A histidine on a helix of the target, a GAF domain-containing protein from Bacilli, stands at the middle of the site considered here. In the starting nanobody's model, residues from both CDR1 and CDR2 meet it, while CDR3 lies against a nearby loop.

Target sequence: MSQKTERYELLIQQAKGLLTGEFDLVANMSNLASLIFSELPDLNGTSFYRYQNDELILGPFQGKPACMHIAVGAGVCGTVAETKQSEIVPDVHQFKGHIACDSASNSEIVVPIFQDGQFFGVLDLDSPKFNTFDEVDDHYLSQIAPIVFGVPAEKGVIA

Starting nanobody: QVQLVETGGGLVQPGGSLRLSCTASGFDFIFRNMNWVRQAPGKGLEWLSSIHSHGLQITYADSVKGRFTISRDNAKNTLYLQMNSLQPDDTAVYFCARTKNPGRPGEFDYWGQGTQVTVSS

Computed backbone of the complex, before any changes:
């Protein structure tokens, strides 16, 4: 198991412990953004965006001020809102339609967030380095982000 | 060396079912998104379904929604396609394909050799 994989396995346990029994979405997104930002290396931004009124609207985040509104199809986040598939961007300056919310960012990952099968929004991580993110990040972040909705739909039944 | 090997194709009567398997080797299957794609005789490639590396995010083409079910077993490095209510126009070579990363949605970097499915009375 790689050091990156071990760090993510721990991060999942930390997130579950922090958010179990907690159902206030703003608080949960705030704490999860802080946890991710503090525990993963090489980040300069960690932001939730909520899908409302046919656009993405900035939610809780860590880092420098970010774009408050992102149209569907615009930038990396807007592309994910359109396609509902993660984007791993090795160099944001080569991404067609990139919007420069933070000029210090060089690479980015954006994962979609679903609640009960419905698109809720995105989790956006930015790095000042190139090539920071890969498929391992997508694998784990796509599972971590929905923890903001509180205790997973744990059935409580051991079958 | 990345390998994707499809099995489970064959001849089936209309209304029948088949389960396709795709065994993966040469890469960390658990971290890769996977797809099923088919090519009917004389036609282009048709994307059928995608499944995220963790198995919880799945999409289907309208042509197969409700009849086909994609799944994966990461412990066995295997991708599956359960095909029900098969009709003659499902006759095709079926391929498993790995989503390119980094890449755009719908871009694939490795393909299997395919398995033939023939639906005929």
């Amino acid at each position: 198991m790689s050091q990156k994989t071990e760090r993510y396995e721990l991060l999942i346990q930390q997130a579950k412990g922090l958010l179990t029994g907690e159902f206030d979405l703003v608080a949960n997104m705030s704490n999860l953004a802080s946890l991710i930002f503090s525990e993963l290396p090489d980040l300069n931004g960690t932001s939730f965006y909520r899908y409302q009124n046919d656009e993405l609207i900035l939610g809780p985040f860590q880092g420098k001020p970010a774009c408050m509104h992102i149209a569907v199809g615009a930038g990396v986040c807007g592309t994910v809102a359109e396609t509902k598939q993660s984007e791993i961007v090795p160099d944001v300056h080569q991404f067609k339609g990139h919007i420069a919310c933070d000029s210090a960012s060089n690479s980015e990952i954006v994962v979609p967030i679903f609640q009960d099968g419905q698109f809720f929004g995105v989790l956006d991580l930015d790095s000042p380095k190139f090539n920071t993110f890969d498929e391992v990040d997508d694998h784990y972040l796509s599972q971590i982000a929905p923890i903001v909705f509180g205790v997973p739909a744990e059935k409580g039944v051991i079958a | 060396q990345v390998q994707l090997v499809e099995t489970g194709g064959g001849l089936v009567q209309p209304g029948g079912s088949l389960r396709l398997s795709c065994t993966a080797s040469g890469f960390d299957f658990i971290f890769r998104n996977m797809n099923w794609v088919r090519q009917a005789p004389g036609k282009g490639l048709e994307w059928l379904s995608s499944i995220h590396s963790h198995g919880l995010q799945i999409t289907y083409a309208d042509s197969v929604k409700g009849r086909f079910t994609i799944s994966r077993d990461n412990a066995k490095n295997t991708l599956y396609l359960q095909m029900n209510s098969l009709q003659p126009d499902d006759t095709a070579v079926y391929f498993c394909a790995r989503t390119k990363n980094p890449g755009r949605p719908g871009e694939f970097d490795y393909w299997g050799q395919g398995t033939q499915v023939t639906v005929s009375s």

All structures and effects on binding described here are computed, and none has been measured in a laboratory. Residues are numbered sequentially along each chain, not by an antibody scheme. Each design mutates the best nanobody so far, called the incumbent, and is compared with it.

## Design 1: position 53

The mutation is S to G at position 53 in CDR2, where the serine hydrogen-bonds to target H139. This design comes out far behind in the prediction and has no reliable bound pose. Glycine removes the hydroxyl and makes the backbone more flexible, so the loop probably loses both an anchor and some of its shape.

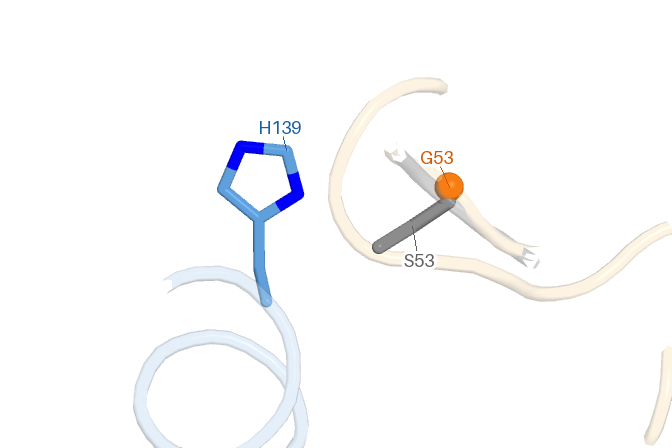
S to G at position 53, laid onto the incumbent's pose near target H139, with the old side chain gray, the new residue orange and target residues blue. The close-ups each come from a single predicted structure, whose polar contacts are dashed; the text goes by what most predictions agree on, which may be fewer bonds.

## Design 2: positions 31 and 56

F to Y at position 31 in CDR1 is paired with L to I at position 56 in CDR2. F31 rests against target V136, H139 and Y140, whereas L56 has no lasting contact. The pair is expected to hurt. Y31 hydrogen-bonds to target T5 and lies against E135, V136 and H139, leaving Y140, while I56 stays unengaged. The added hydroxyl may draw the ring from its seat, although neither mutation is tested alone.

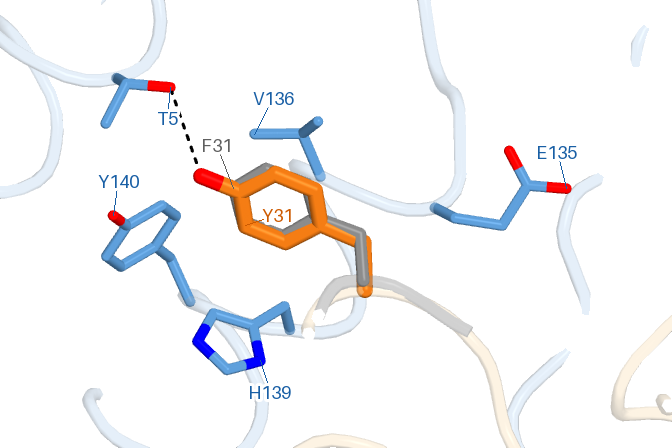
F to Y at position 31, with target T5, E135, V136, H139 and Y140.

## Design 3: positions 103 and 105

CDR3 receives G to R at position 103 and P to H at position 105. The glycine grazes target E87, and the proline leans on target Q85. Together the mutations are computed to be strongly unfavorable, and the nanobody cannot be placed with confidence. Replacing both a glycine and a proline with larger residues may reshape or crowd the loop.

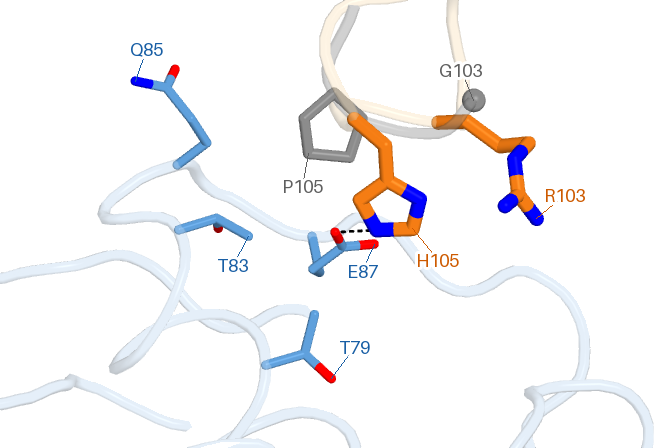
G to R at position 103 and P to H at position 105, near target Q85 and E87.

## Design 4: positions 30 and 53

This design combines I to V at position 30 in CDR1 with S to K at position 53. Both original residues hydrogen-bond to target H139, I30 through its backbone. The combination is predicted to diminish binding sharply, and no dependable pose emerges. Since valine retains the backbone groups, the long, charged lysine is the likelier cause, though the two effects are not separated.

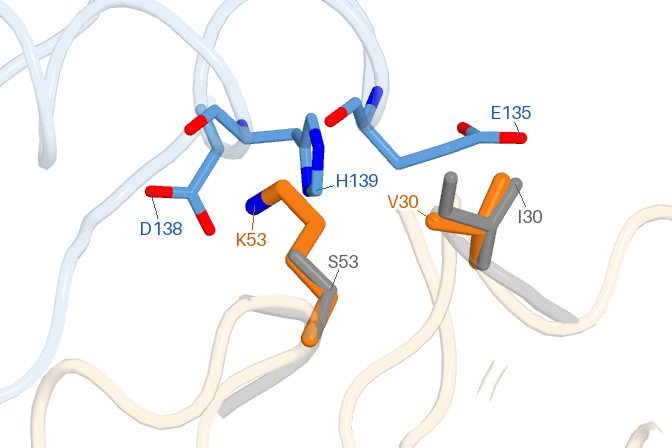
I to V at position 30 and S to K at position 53, laid onto the incumbent's pose near target E135, D138 and H139.

## Design 5: position 52

H to N at position 52 replaces a CDR2 histidine that both presses against target D138 and hydrogen-bonds to it. The prediction puts this design far behind, with its placement uncertain. Asparagine can also donate a hydrogen bond, but it may be too short to reach the carboxylate, and it lacks the ring's packing surface.

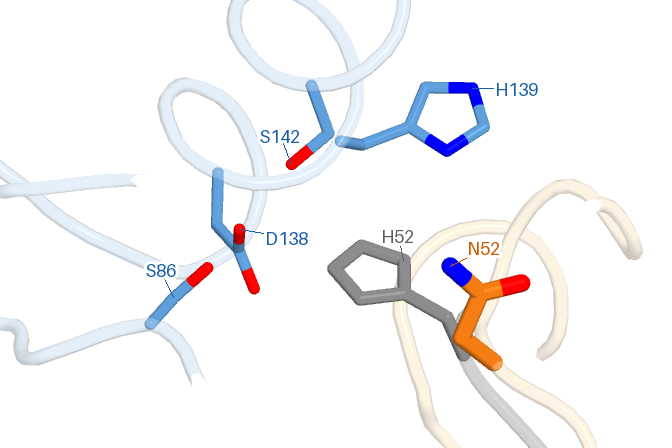
H to N at position 52, with target S86, D138, H139 and S142.

## Design 6: position 53

S to I at position 53 exchanges the serine bonded to target H139 for a branched hydrocarbon. The mutation is expected to hurt severely. No convincing complex is obtained, plausibly because isoleucine adds bulk beside the target helix while offering no side-chain hydrogen bond.

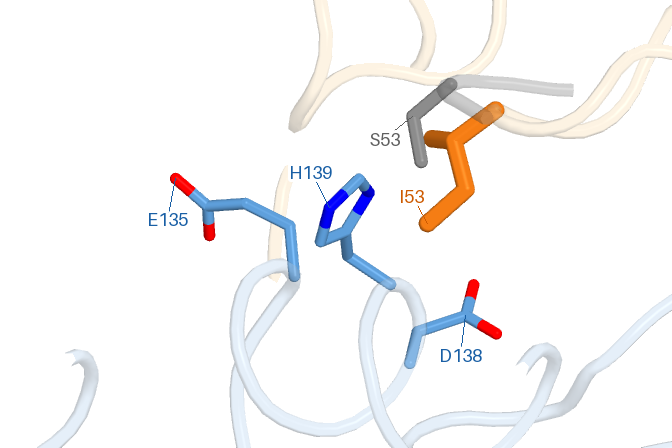
S to I at position 53, with target E135, D138 and H139.

## Design 7: position 101

In CDR3, N to D at position 101 alters a residue that only brushes target I88. The change is computed to be unfavorable. D101 holds no persistent contact, and its negative charge may be unwelcome near an acidic stretch of the target that includes E135.

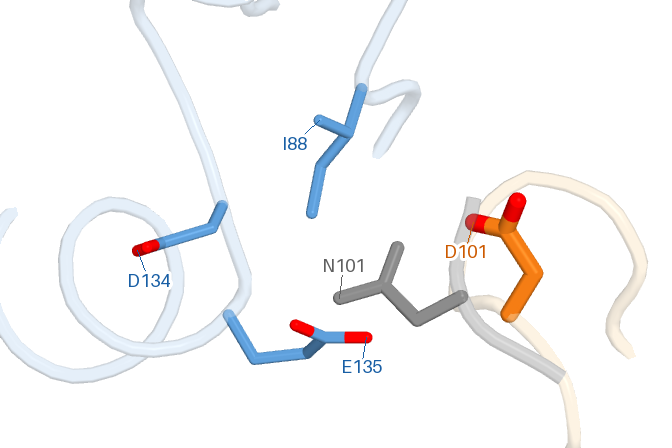
N to D at position 101, with target I88, D134 and E135.

## Design 8: position 52

H to E at position 52 puts an acid in place of the histidine that bonds to target D138. This design comes out behind in the prediction. E52 loses that partner and makes only a glancing contact with target Q85. Repulsion between the two carboxylates probably turns it away from D138.

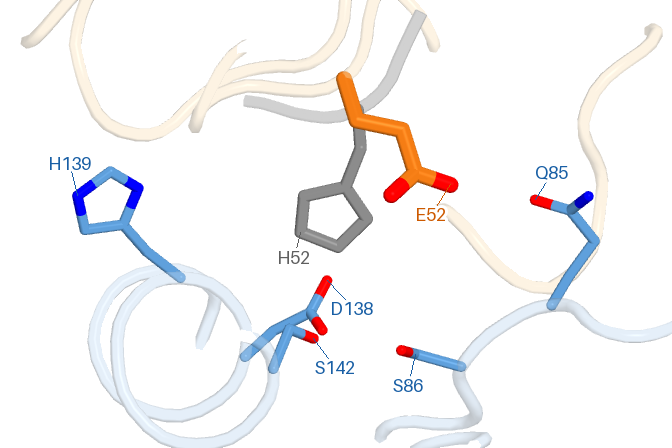
H to E at position 52, with target Q85, D138 and S142.

## Design 9: position 105

P to A at position 105 removes the CDR3 ring that rests on target Q85. Predicted binding is essentially unchanged, and the incumbent stays. Alanine hardly reaches Q85, which suggests that neither this packing nor the rigidity of proline contributes much.

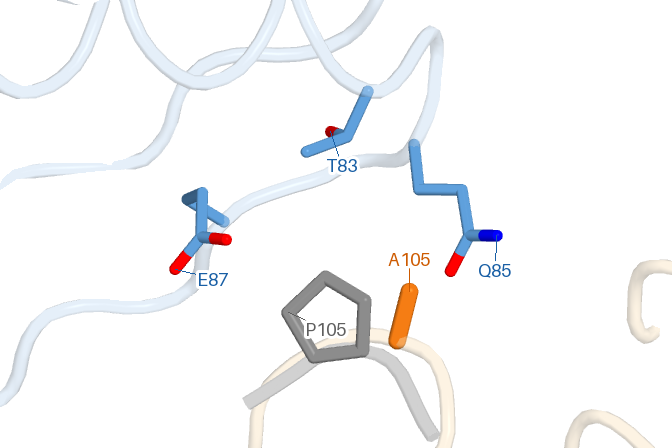
P to A at position 105, with target T83, Q85 and E87.

## Design 10: positions 31 and 54

F to N at position 31 accompanies H to N at position 54 in CDR2. F31 covers target V136, H139 and Y140, and H54 sits against target Q143. The pair is predicted to diminish binding greatly, leaving no trustworthy pose. A small polar amide is probably a poor substitute for a phenyl ring on this largely nonpolar patch, although position 54 may contribute too.

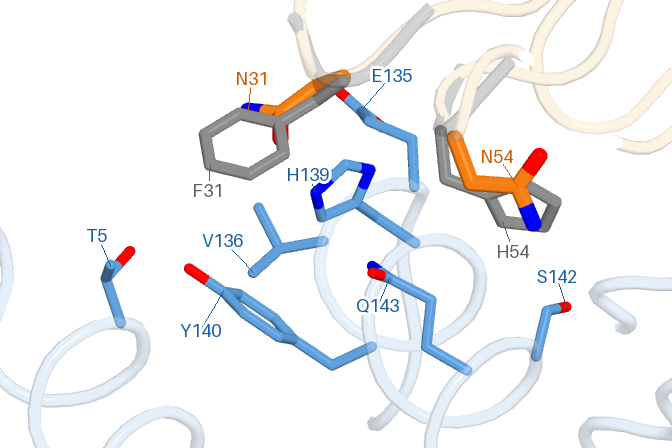
F to N at position 31 and H to N at position 54, laid onto the incumbent's pose near target V136, H139, Y140 and Q143.

## Design 11: position 54

H to S at position 54 shrinks the side chain lying against target Q143. The design comes out ahead in the prediction and becomes the incumbent, so S54 is carried forward. Serine keeps the Q143 contact, binder L56 now joins it there, and binder H52 gains a hydrogen bond to target S142. The smaller residue seems to let CDR2 settle closer to the helix.

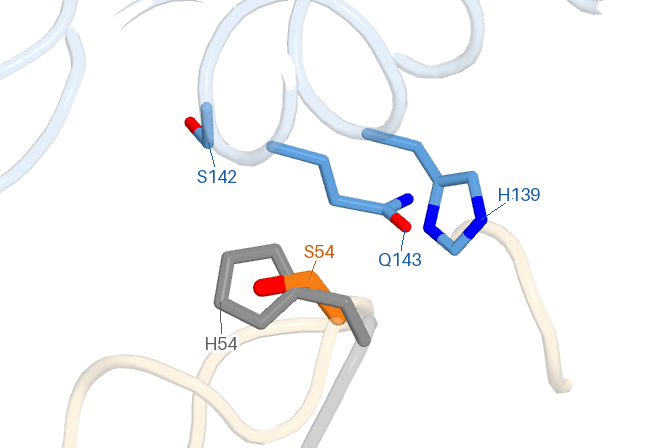
H to S at position 54, with target H139, S142 and Q143.

## Design 12: positions 31 and 103

F to Y at position 31 is now combined with G to R at position 103. In the incumbent, F31 contacts target E135, V136, H139 and Y140, and G103 skims target S86 and E87. The result is computed to be highly unfavorable.

Y31 hydrogen-bonds to target T5 but leaves E135, and R103 lies against target I88. Binder Q57 trades target F114 for packing against P112 and hydrogen bonds to S86. Binder R32 loses target E135, and binder H52 loses its bond to target S142. These scattered changes suggest a shifted pose whose new contacts do not repay the losses, though neither mutation can be singled out.

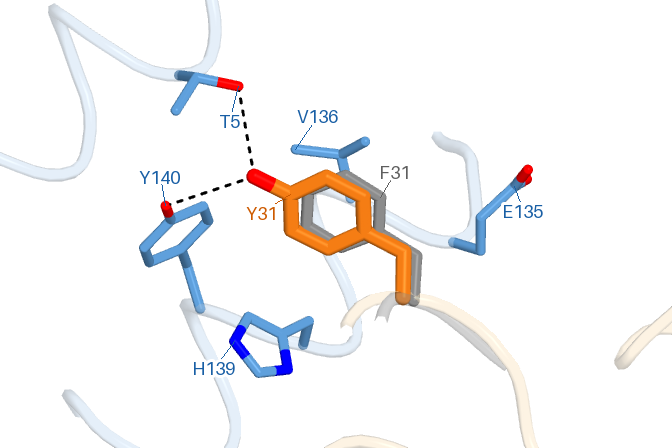
F to Y at position 31, with target T5, E135, V136, H139 and Y140.

## Design 13: positions 32 and 101

The mutations are R to K at position 32 in CDR1 and N to R at position 101. R32 lies along target E135, and N101 lightly touches target I88. The pair is predicted to boost binding, and both mutations pass into the new incumbent.

K32 keeps the packing against E135 and adds a salt bridge, while R101 just reaches the same glutamate. Binder P102 gains contact with target S86, and binder F31 loses its contact with E135. Better charge pairing on this acidic surface is a reasonable explanation, but the credit cannot be divided.

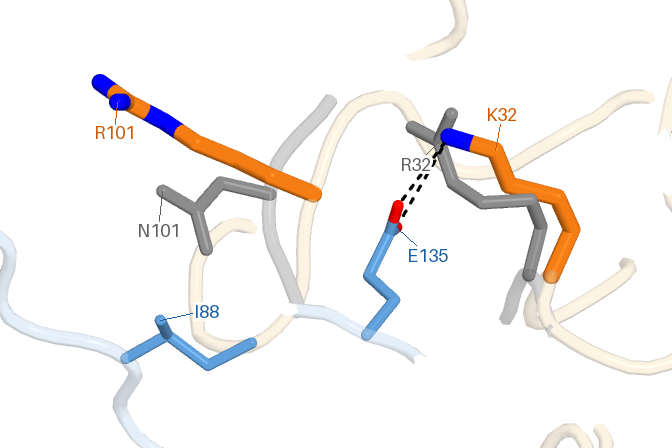
R to K at position 32 and N to R at position 101, with target I88 and E135.

## Design 14: position 105

P to N at position 105 places an amide where proline meets target Q85. The design finishes level in the prediction and is not retained. N105 hydrogen-bonds to Q85, but such a bond may do little more than replace bonds to water.

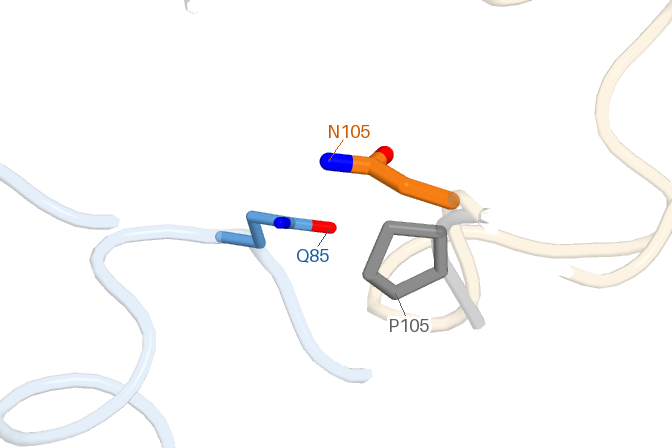
P to N at position 105, with target Q85.

## Design 15: positions 30 and 104

I to L at position 30 comes with R to S at position 104 in CDR3. In the incumbent, I30 rests on target H139 and bonds to it through the backbone, while R104 forms a salt bridge with target E87. The computed effect is about neutral, so the incumbent stands. L30 preserves both interactions, whereas S104 has no stable partner. The salt bridge may be worth little, unless the two mutations offset each other.

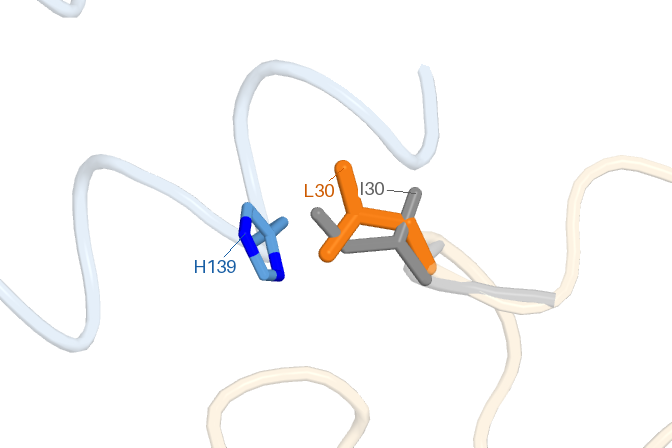
I to L at position 30, with target H139.

## Design 16: position 53

S to V at position 53 substitutes a compact nonpolar residue for the serine that hydrogen-bonds to target H139. This is expected to hurt badly, and the model finds no secure pose. With glycine, lysine and isoleucine designs faring similarly, the position appears to need both small size and a hydroxyl.

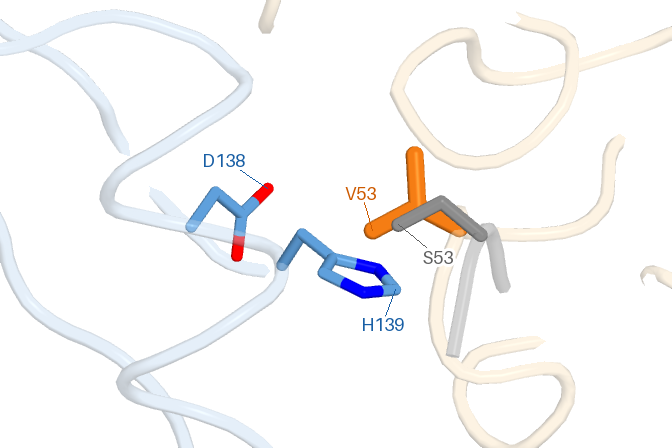
S to V at position 53, with target D138 and H139.

## Design 17: position 106

G to R at position 106 adds a long, basic side chain at a CDR3 site with no sustained target contact. The mutation is computed to be favorable and joins the incumbent. R106 makes no sustained contact either, so the contacts do not explain the gain. A less flexible loop or distant attraction to the acidic target is possible.

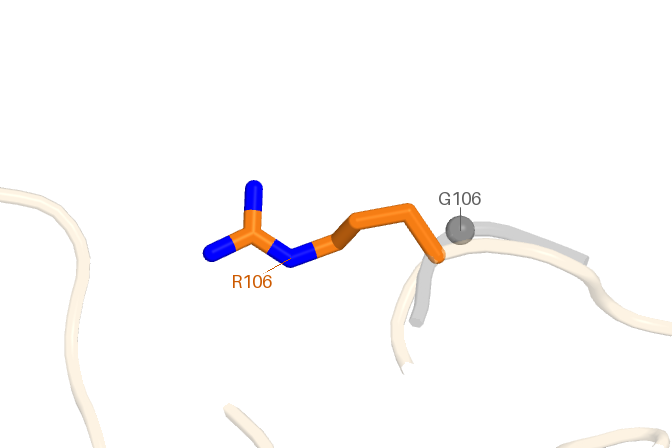
G to R at position 106, with no target residue near enough to be drawn.

## Design 18: position 52

H to Y at position 52 enlarges the residue that sits against target D138 and now hydrogen-bonds to both D138 and S142. The design falls far behind in the prediction, without a well-defined pose. Tyrosine is probably too long for the space and cannot reproduce the bonding geometry of histidine's two ring nitrogens.

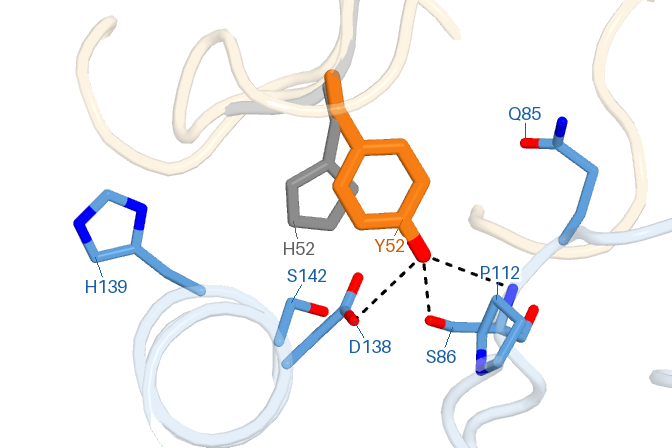
H to Y at position 52, with target S86, P112, D138 and S142.

## The resulting nanobody

The best design overall is design 17, which comes out far ahead of the start in the prediction and has a confidently modelled interface. It carries R to K at position 32, H to S at position 54, N to R at position 101 and G to R at position 106.

Final nanobody: QVQLVETGGGLVQPGGSLRLSCTASGFDFIFKNMNWVRQAPGKGLEWLSSIHSSGLQITYADSVKGRFTISRDNAKNTLYLQMNSLQPDDTAVYFCARTKRPGRPREFDYWGQGTQVTVSS

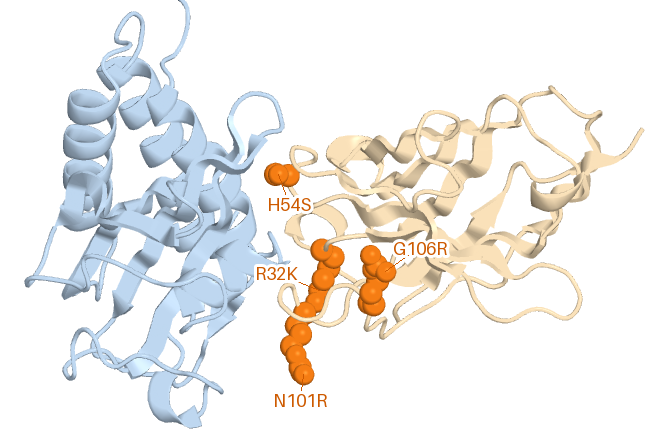
The final complex, with the target pale blue, the nanobody pale orange and side chains that differ from the start as orange spheres.

## What the target wants

The predictions favor a binder that grips the target helix from E135 to Q143 with CDR1 and CDR2. They call for histidine at position 52 to bond with target D138 and S142, serine at position 53 to bond with target H139, and a small residue such as serine at position 54 beside target Q143. Phenylalanine appears preferred at position 31, over target V136, H139 and Y140, although it is only ever changed alongside another residue. Position 30 holds target H139 with either isoleucine or leucine.

Lysine at position 32, paired with target E135, is favored in combination with arginine at position 101, and arginine at position 106 is favored on its own. In the final model, binder P102 rests against target S86, I88 and E135, and binder G103 makes a backbone-to-backbone hydrogen bond with S86. Position 105 accepts proline, alanine or asparagine.

The predictions argue against replacing binder H52 or S53, against acidic residues at positions 52 and 101, and, on the evidence of paired mutations only, against arginine at position 103. They give little reason to add a peripheral hydrogen bond at the expense of the contacts along the helix.